Student: The target is the acyl carrier protein of Pseudoramibacter alactolyticus: MDVMERLGDLIGENYNLDHVELREDTRLIEDLHLDSLDMVEMVVEIEDAFDIVIPEEKMEAMENIGDVVGVIEALSGK

The starting binder is a nanobody, numbered sequentially along its chain: QVQLVESGGGLVQAGGSLRLSCAASGRTSSLKSVGWFRQAPGKEREIVGAIRFRIDTIYYADSVRGRVTISRDYAQNTVYLQMNSLKPEDTAVYYCAANTKYGGRSGYNADDMDYWGQGTQVTVSS

Predicted structure:
């Protein structure tokens, strides 16, 4: 299962998705309505699921799902 | 399924203190957060505070800020609400509620909680 599919499953299992479809351009704050604490919680779940550590610099730069996928791929060597 | 049972309510004089307990049973490993809510006669249910388990972060409503403390006992699956400097306007039925999902609009909204306790009465006499 590719990173995008695994990320989508993770988000669907742990967050209430309204009618929002997850695409690479789906925005974390504007479309998924994640506040700053939600972002921290999501990062922790990602770190556990993908067995990675996301630096604060990369966390601060994530604006959409595509950004998250890119960070995961870079840090997991995939 | 999860059951939530509140306890520790009662009658107390203004300026006094009470500790409420929210005991969780059942499939409690699915819980992501617990919130305390209250409803005074003739008023809407309002948030008092909440704890997010994953990041161990606690929110307090402005109306009680500085007077309440939320804590958790992982071994007993219990969340506490310590209330100090109680006022007559704190008189209400207090409920605990729990979510199985993170984030978004559901963090502090009563309408989005998945499980509710039956409530415990707190009465503060002047």
């Amino acid at each position: 299962m590719d990173v995008m599919e695994r990320l989508g499953d993770l988000i669907g299992e742990n967050y209430n998705l309204d009618h929002v479809e997850l695409r690479e351009d789906t925005r974390l704050i504007e479309d998924l309505h994640l506040d700053s604490l939600d972002m921290v919680e999501m990062v922790v779940e990602i770190e556990d699921a993908f067995d990675i550590v996301i630096p604060e610099e990369k966390m601060e730069a994530m604006e959409n799902i595509g950004d998250v996928v890119g960070v995961i791929e870079a840090l997991s060597g995939k | 399924q999860v059951q939530l049972v509140e306890s520790g309510g009662g009658l107390v004089q203004a300026g006094g203190s009470l500790r409420l307990s929210c005991a969780a049973s059942g499939r409690t490993s699915s819980l992501k957060s617990v919130g305390w809510f209250r409803q005074a006669p003739g008023k809407e249910r309002e948030i008092v505070g909440a704890i997010r388990f994953r990041i161990d972060t606690i929110y307090y409503a402005d109306s009680v800020r500085g007077r309440v403390t939320i804590s958790r006992d992982y071994a007993q699956n219990t969340v506490y609400l310590q209330m100090n400097s109680l006022k007559p306007e704190d008189t209400a039925v207090y409920y605990c509620a729990a979510n199985t999902k993170y984030g978004g609009r559901s963090g502090y909204n009563a309408d989005d909680m998945d499980y509710w306790g039956q409530g415990t009465q707190v009465t503060v006499s002047s």

Where do they meet?

Tutor: On an acidic, largely helical surface. The binder's CDR2 residues Arg52 and Arg54 form salt bridges with the target's Asp38, Glu41, Glu45 and Asp48, while CDR3 lies against target residues Gly12 to Tyr15. All structures and outcomes here are computed, not measured, with each effect judged by comparing predicted interfaces. Every step mutates the best binder so far, called the reference.

Student: Would p.Thr57Asn with p.Ile58Thr be preferred over the starting design?

Tutor: Yes, it is predicted to bind better, and becomes the reference. Asn57 rests against the target's Leu37 as threonine did, and position 58 has no lasting contact either way, so the contacts don't explain the gain.

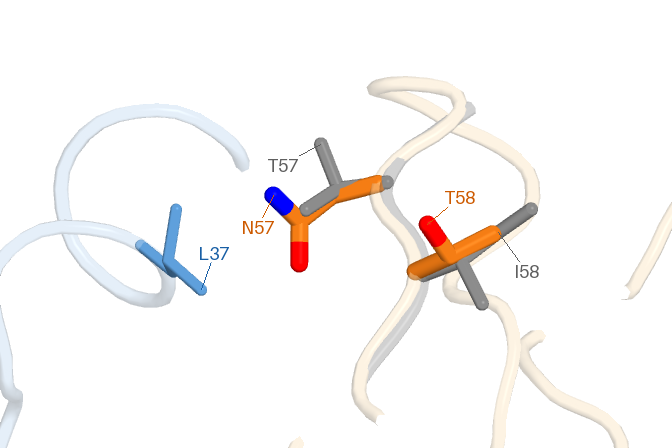
p.Thr57Asn and p.Ile58Thr beside target Leu37, with old side chains gray, new ones orange and target residues blue. These views use one predicted model apiece and draw its polar contacts as dashes; some don't hold up in repeat predictions, and the text doesn't count them.

Student: What is expected of p.Arg52His with p.Arg54Gly?

Tutor: Binding is likely much impaired, so the reference stays. The arginines paired with target Asp35, Asp38, Glu41, Glu45 and Asp48; the variant has no reliable placement. Mostly neutral histidine and glycine probably cannot replace those long, positive side chains.

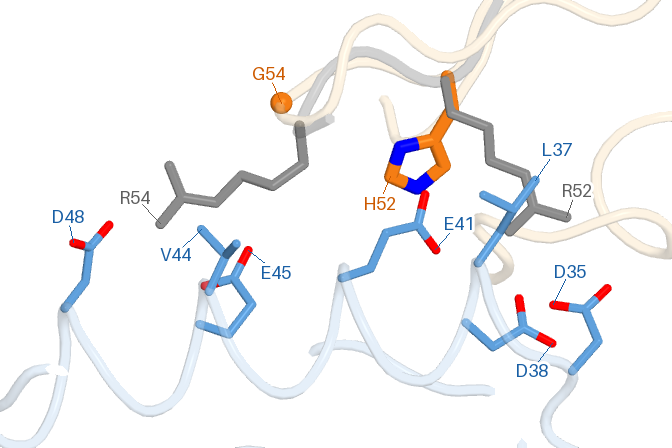
p.Arg52His and p.Arg54Gly overlaid on the earlier pose, near target Asp38, Glu41, Glu45 and Asp48.

Student: If we introduce p.Arg52Lys and p.Gly104Tyr, should the binder improve?

Tutor: No, expect a steep decline, with no dependable pose. Lysine keeps the charge but lacks arginine's broad hydrogen-bonding head. In CDR3, tyrosine adds bulk where Gly104 only grazed target Leu32 to Leu34 and Asp38. Either could be responsible, and both are dropped.

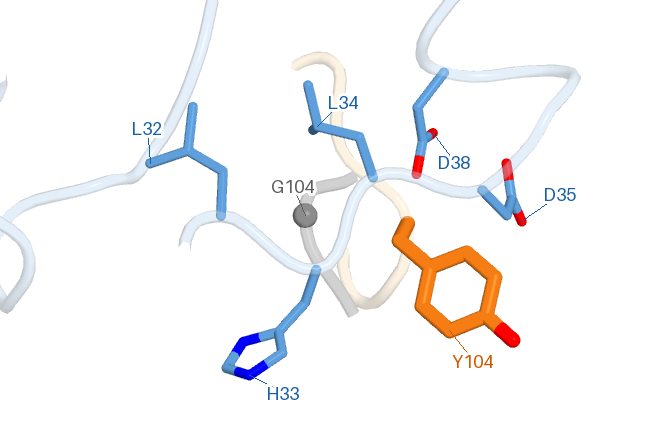
p.Gly104Tyr overlaid on the earlier pose, near target Leu32, His33 and Leu34.

Student: Up, down or flat for p.Lys101Arg, p.Gly104Phe and p.Met113Tyr?

Tutor: Sharply up in the prediction, making this the reference. Phe104 settles against target Ile11, Tyr15, Asn16, Leu17, Val20, Leu32 and Leu34, a mostly hydrophobic patch that glycine left unfilled. Arg101 lies along target Asn14 to Asn16, without lysine's hydrogen bonds to the Gly12 and Glu13 backbone. Position 113 stays out of contact, and the binder's Lys32 gains a salt bridge to target Glu45. Burying the phenyl ring is a plausible cause, though it isn't isolated.

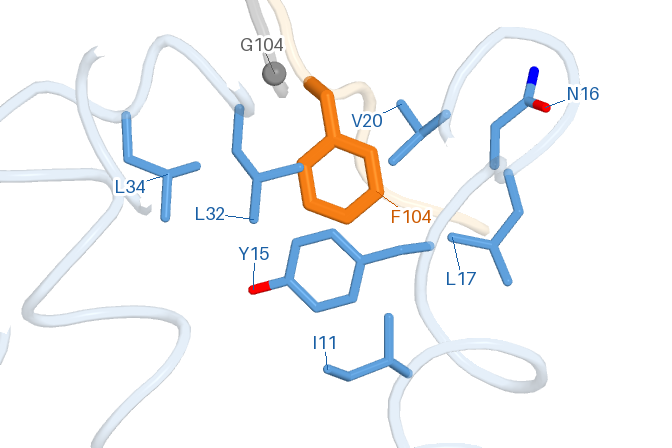
p.Gly104Phe among target Ile11, Tyr15, Leu17, Val20, Leu32 and Leu34.

Student: Does p.Arg52Thr with p.Tyr102Asp retain less affinity than the reference?

Tutor: Yes, far less is predicted, and the pose becomes uncertain, so neither is kept. Arg52 bridged to target Asp38 and Glu41, while Tyr102 lay against Asn14, Tyr15, Glu41 and Glu45. Removing a positive charge and adding a negative one probably suits this acidic face poorly.

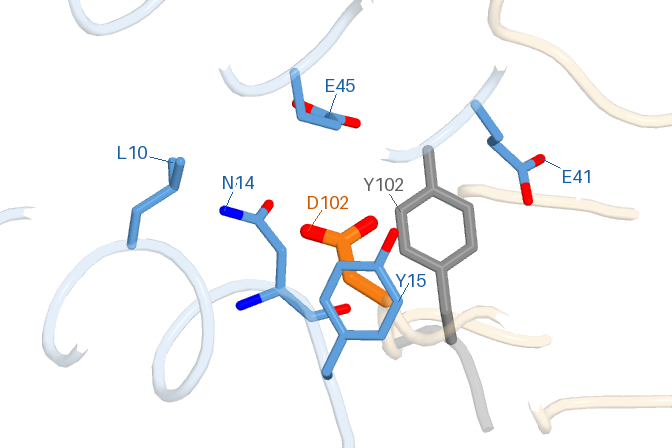
p.Tyr102Asp overlaid on the earlier pose, near target Tyr15, Glu41 and Glu45.

Student: Would p.Tyr102Leu with p.Phe104Gly be preferred?

Tutor: No, the reference is predicted to bind far better and stays. Leu102 keeps the backbone hydrogen bonds to target Asn14 and Asn16 but loses tyrosine's contacts with Glu41 and Glu45. Gly104 vacates the hydrophobic patch, merely brushing target His33 and Asp38. Both rings may matter.

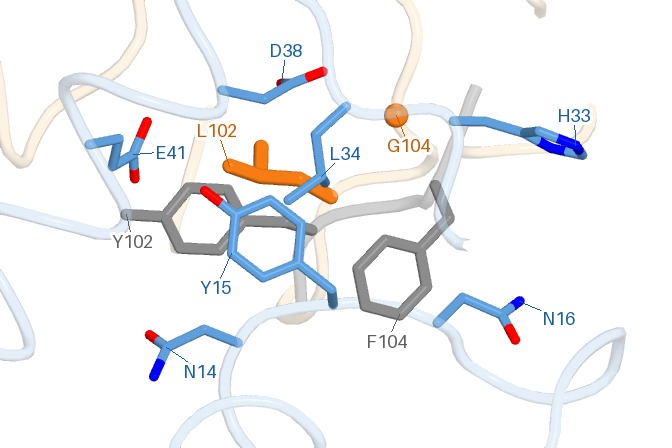
p.Tyr102Leu and p.Phe104Gly near target Tyr15, His33, Leu34 and Glu41.

Student: What is the outlook for p.Lys32Arg with p.Arg54Tyr?

Tutor: Likely much worse, with no trustworthy pose, so both are discarded. Lys32, in CDR1, bonded to target Asn14 and Glu45. Arginine there preserves the charge, whereas tyrosine cannot reproduce Arg54's salt bridges to Glu45 and Asp48, making it the likelier culprit.

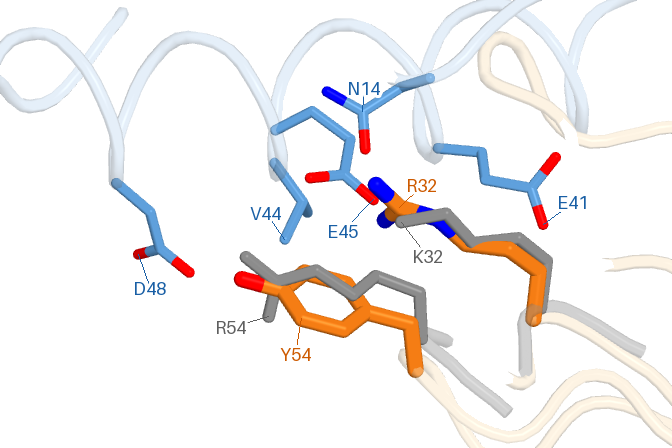
p.Arg54Tyr and p.Lys32Arg overlaid on the earlier pose, near target Asn14, Glu45 and Asp48.

Student: Should we expect improvement from p.Arg52Gly with p.Arg101His?

Tutor: No, expect a large decline; the reference stands. Glycine cannot bridge to target Asp38 and Glu41, and histidine is shorter than the arginine that lay along Asn14 to Asn16. Without a credible pose, the new contacts are unknown.

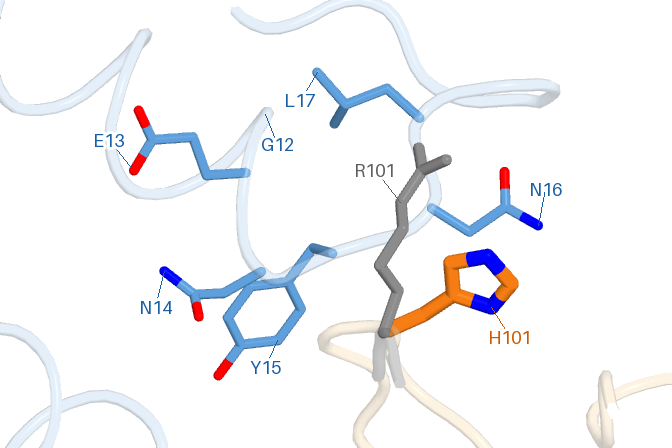
p.Arg101His overlaid on the earlier pose, beside target Gly12 to Leu17.

Student: Up, down or flat for p.Ile55Thr, p.Arg101Lys and p.Tyr102Leu?

Tutor: Far down in the prediction, with uncertain placement, so none is kept. Ile55 covered target Leu37, Val40 and Glu41, where threonine offers less hydrophobic surface. Lys101 was tolerated in the starting design, so losing Ile55 or the Tyr102 ring may matter more.

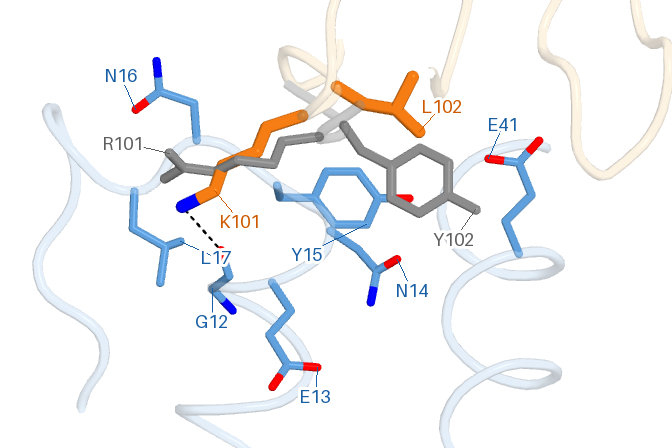
p.Tyr102Leu and p.Arg101Lys near target Asn14, Tyr15, Asn16 and Glu41.

Student: Does p.Asn57Val with p.Tyr102Phe retain less affinity?

Tutor: Yes, much less is predicted, and the reference stays. Val57 still meets target Leu37, although the binder's Ile55 no longer does. Phe102 keeps its backbone bonds and touches target Tyr15 and Glu41, but has no hydroxyl to bond with Glu45. That suggests the hydroxyl matters, though valine may contribute.

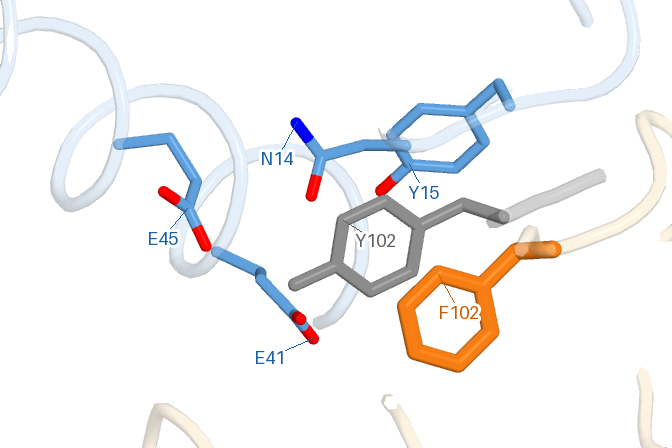
p.Tyr102Phe near target Asn14, Tyr15, Glu41 and Glu45.

Student: Would p.Gly103His with p.Asn109Ser be preferred?

Tutor: Yes, it is predicted to bind better and becomes the reference. Gly103 only skimmed target Tyr15, whereas His103 leans on Asn16. Meanwhile the binder's Phe104 trades target Asn16 for Met42. Position 109 makes no regular contact before or after. Fuller CDR3 packing may be the reason.

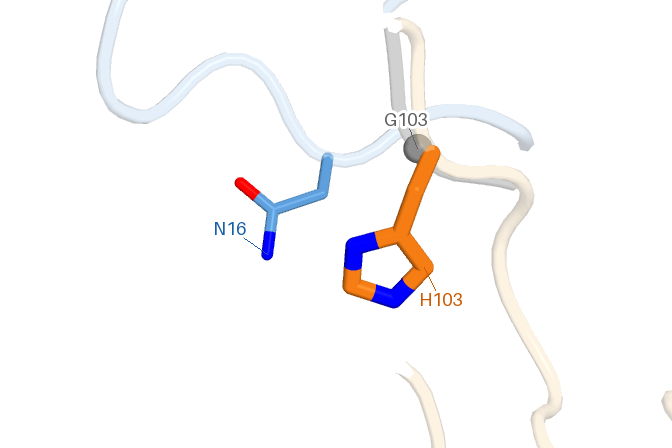
p.Gly103His beside target Asn16.

Student: What is expected of p.Arg52His with p.Ser106Arg?

Tutor: Binding is likely severely impaired, with no settled pose, so the reference stays. Ser106 hardly reached target Asp38, and a positive charge there evidently doesn't compensate for removing Arg52's bridges to Asp38 and Glu41.

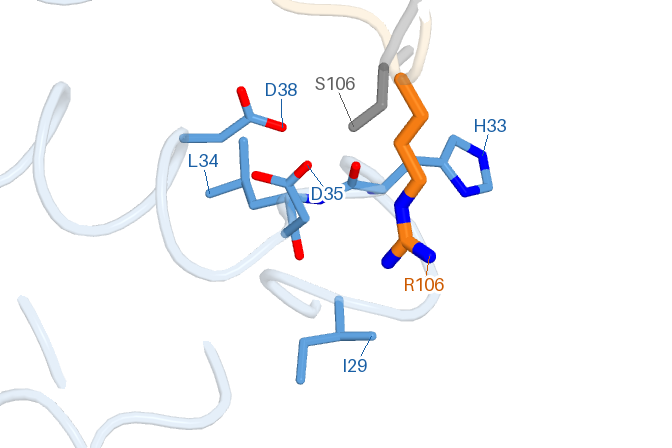
p.Ser106Arg overlaid on the earlier pose, near target His33, Asp35 and Asp38.

Student: Should p.Arg52His with p.Ser106Thr improve the binder?

Tutor: No, expect another large decline and an unreliable pose; neither is kept. Serine to threonine is a mild change at a marginal contact, which points toward the loss of Arg52's salt bridges.

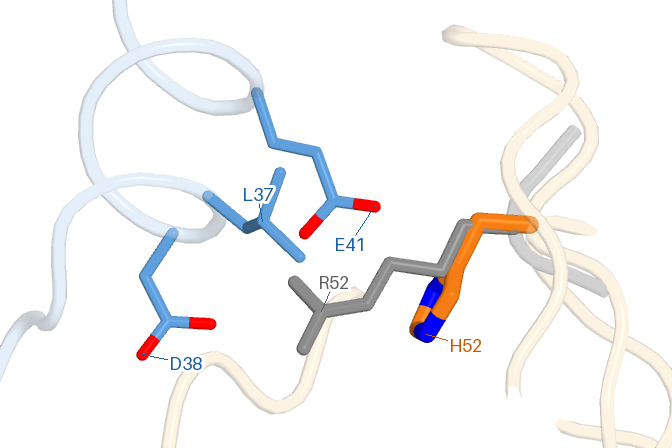
p.Arg52His overlaid on the earlier pose, near target Leu37, Asp38 and Glu41.

Student: Up, down or flat for p.Asn99Val with p.Asp112Gly?

Tutor: Up in the prediction, giving a new reference. Neither CDR3 position has a persistent target contact, before or after. Elsewhere, the binder's Arg52, Arg54 and Arg101 gain packing on target Leu37, Glu41 and Glu13 respectively, while a few contacts lapse, including Lys32's salt bridge. A shifted loop or one less negative charge might help, but the contacts don't settle it.

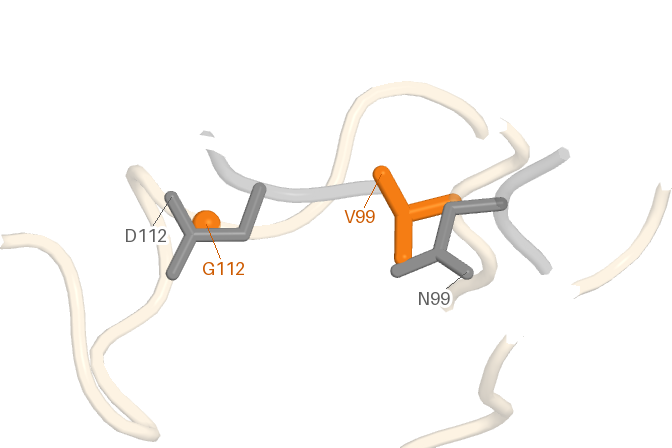
p.Asn99Val and p.Asp112Gly, with no target residue close enough to draw.

Student: Does p.Arg101Tyr with p.Arg105Ser retain less affinity?

Tutor: Yes, far less is predicted, so the reference holds. Tyr101 still lies along target Asn14 to Asn16, but loses arginine's contact with Glu13 and hydrogen bond to the Gly12 backbone. Ser105 only grazes target Leu32 and His33, where Arg105 bonded to His33 and the Asp31 backbone. Losing those bonds and two positive charges probably explains the drop.

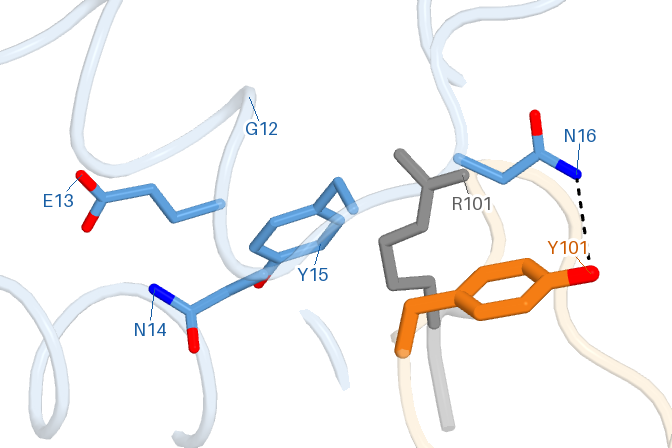
p.Arg101Tyr beside target Gly12 to Asn16.

Student: Would p.Arg54Lys, p.Thr100Pro and p.Arg101Ser be preferred?

Tutor: No, the reference is predicted to bind far better, and the variant has no convincing pose. Lysine may imitate Arg54's bridges to target Glu45 and Asp48 imperfectly. Proline could distort CDR3 where Thr100 brushed target Glu13, and serine lacks Arg101's reach. Their effects can't be separated.

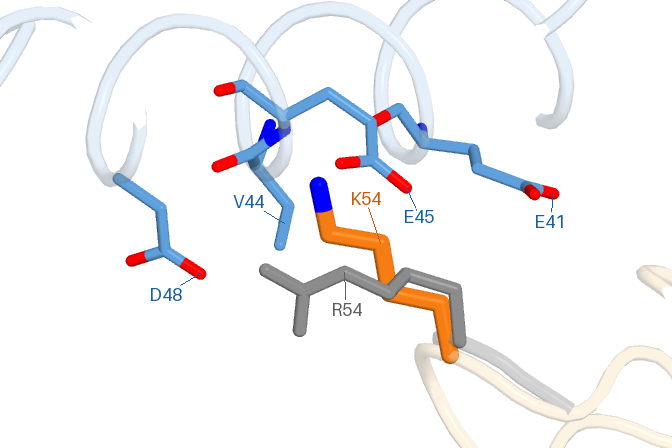
p.Arg54Lys overlaid on the earlier pose, near target Glu41, Val44, Glu45 and Asp48.

Student: Which design is best overall?

Tutor: The reference reached with p.Asn99Val and p.Asp112Gly, which has a confidently modelled interface and is predicted to bind far better than the start. It also carries p.Thr57Asn, p.Ile58Thr, p.Lys101Arg, p.Gly103His, p.Gly104Phe, p.Asn109Ser and p.Met113Tyr.

Its sequence is: QVQLVESGGGLVQAGGSLRLSCAASGRTSSLKSVGWFRQAPGKEREIVGAIRFRIDNTYYADSVRGRVTISRDYAQNTVYLQMNSLKPEDTAVYYCAAVTRYHFRSGYSADGYDYWGQGTQVTVSS

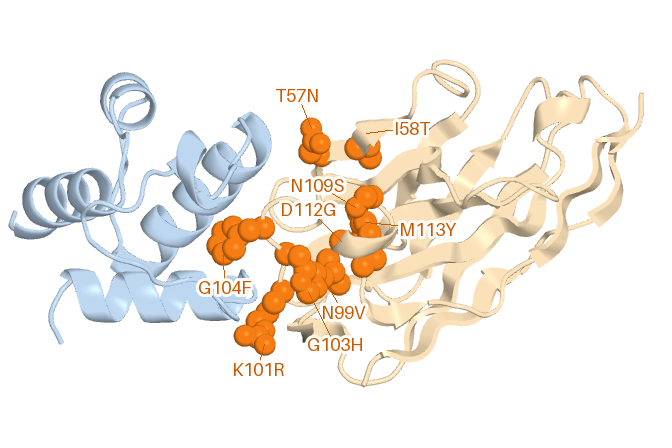
The final complex, with the target pale blue, the binder pale orange and side chains that differ from the start as orange spheres.

Student: So what does this target want from a binder?

Tutor: The predictions favor arginines at 52 and 54 facing the target's Asp38, Glu41, Glu45 and Asp48, with hydrophobic Ile55 against Val40. In CDR3, they favor Phe104 in the patch around target Leu17, Val20, Leu32 and Leu34, and Tyr102, whose ring and hydroxyl meet Tyr15 and a nearby glutamate. His103 adds packing on target Asn16, while Arg101 and Arg105 reach the target's backbone.

They disfavor replacing Arg52 or Arg54, even with lysine, stripping positive charge from CDR3, and giving up Tyr102 or Phe104. Since mutations always come in groups, each single-position preference remains an inference.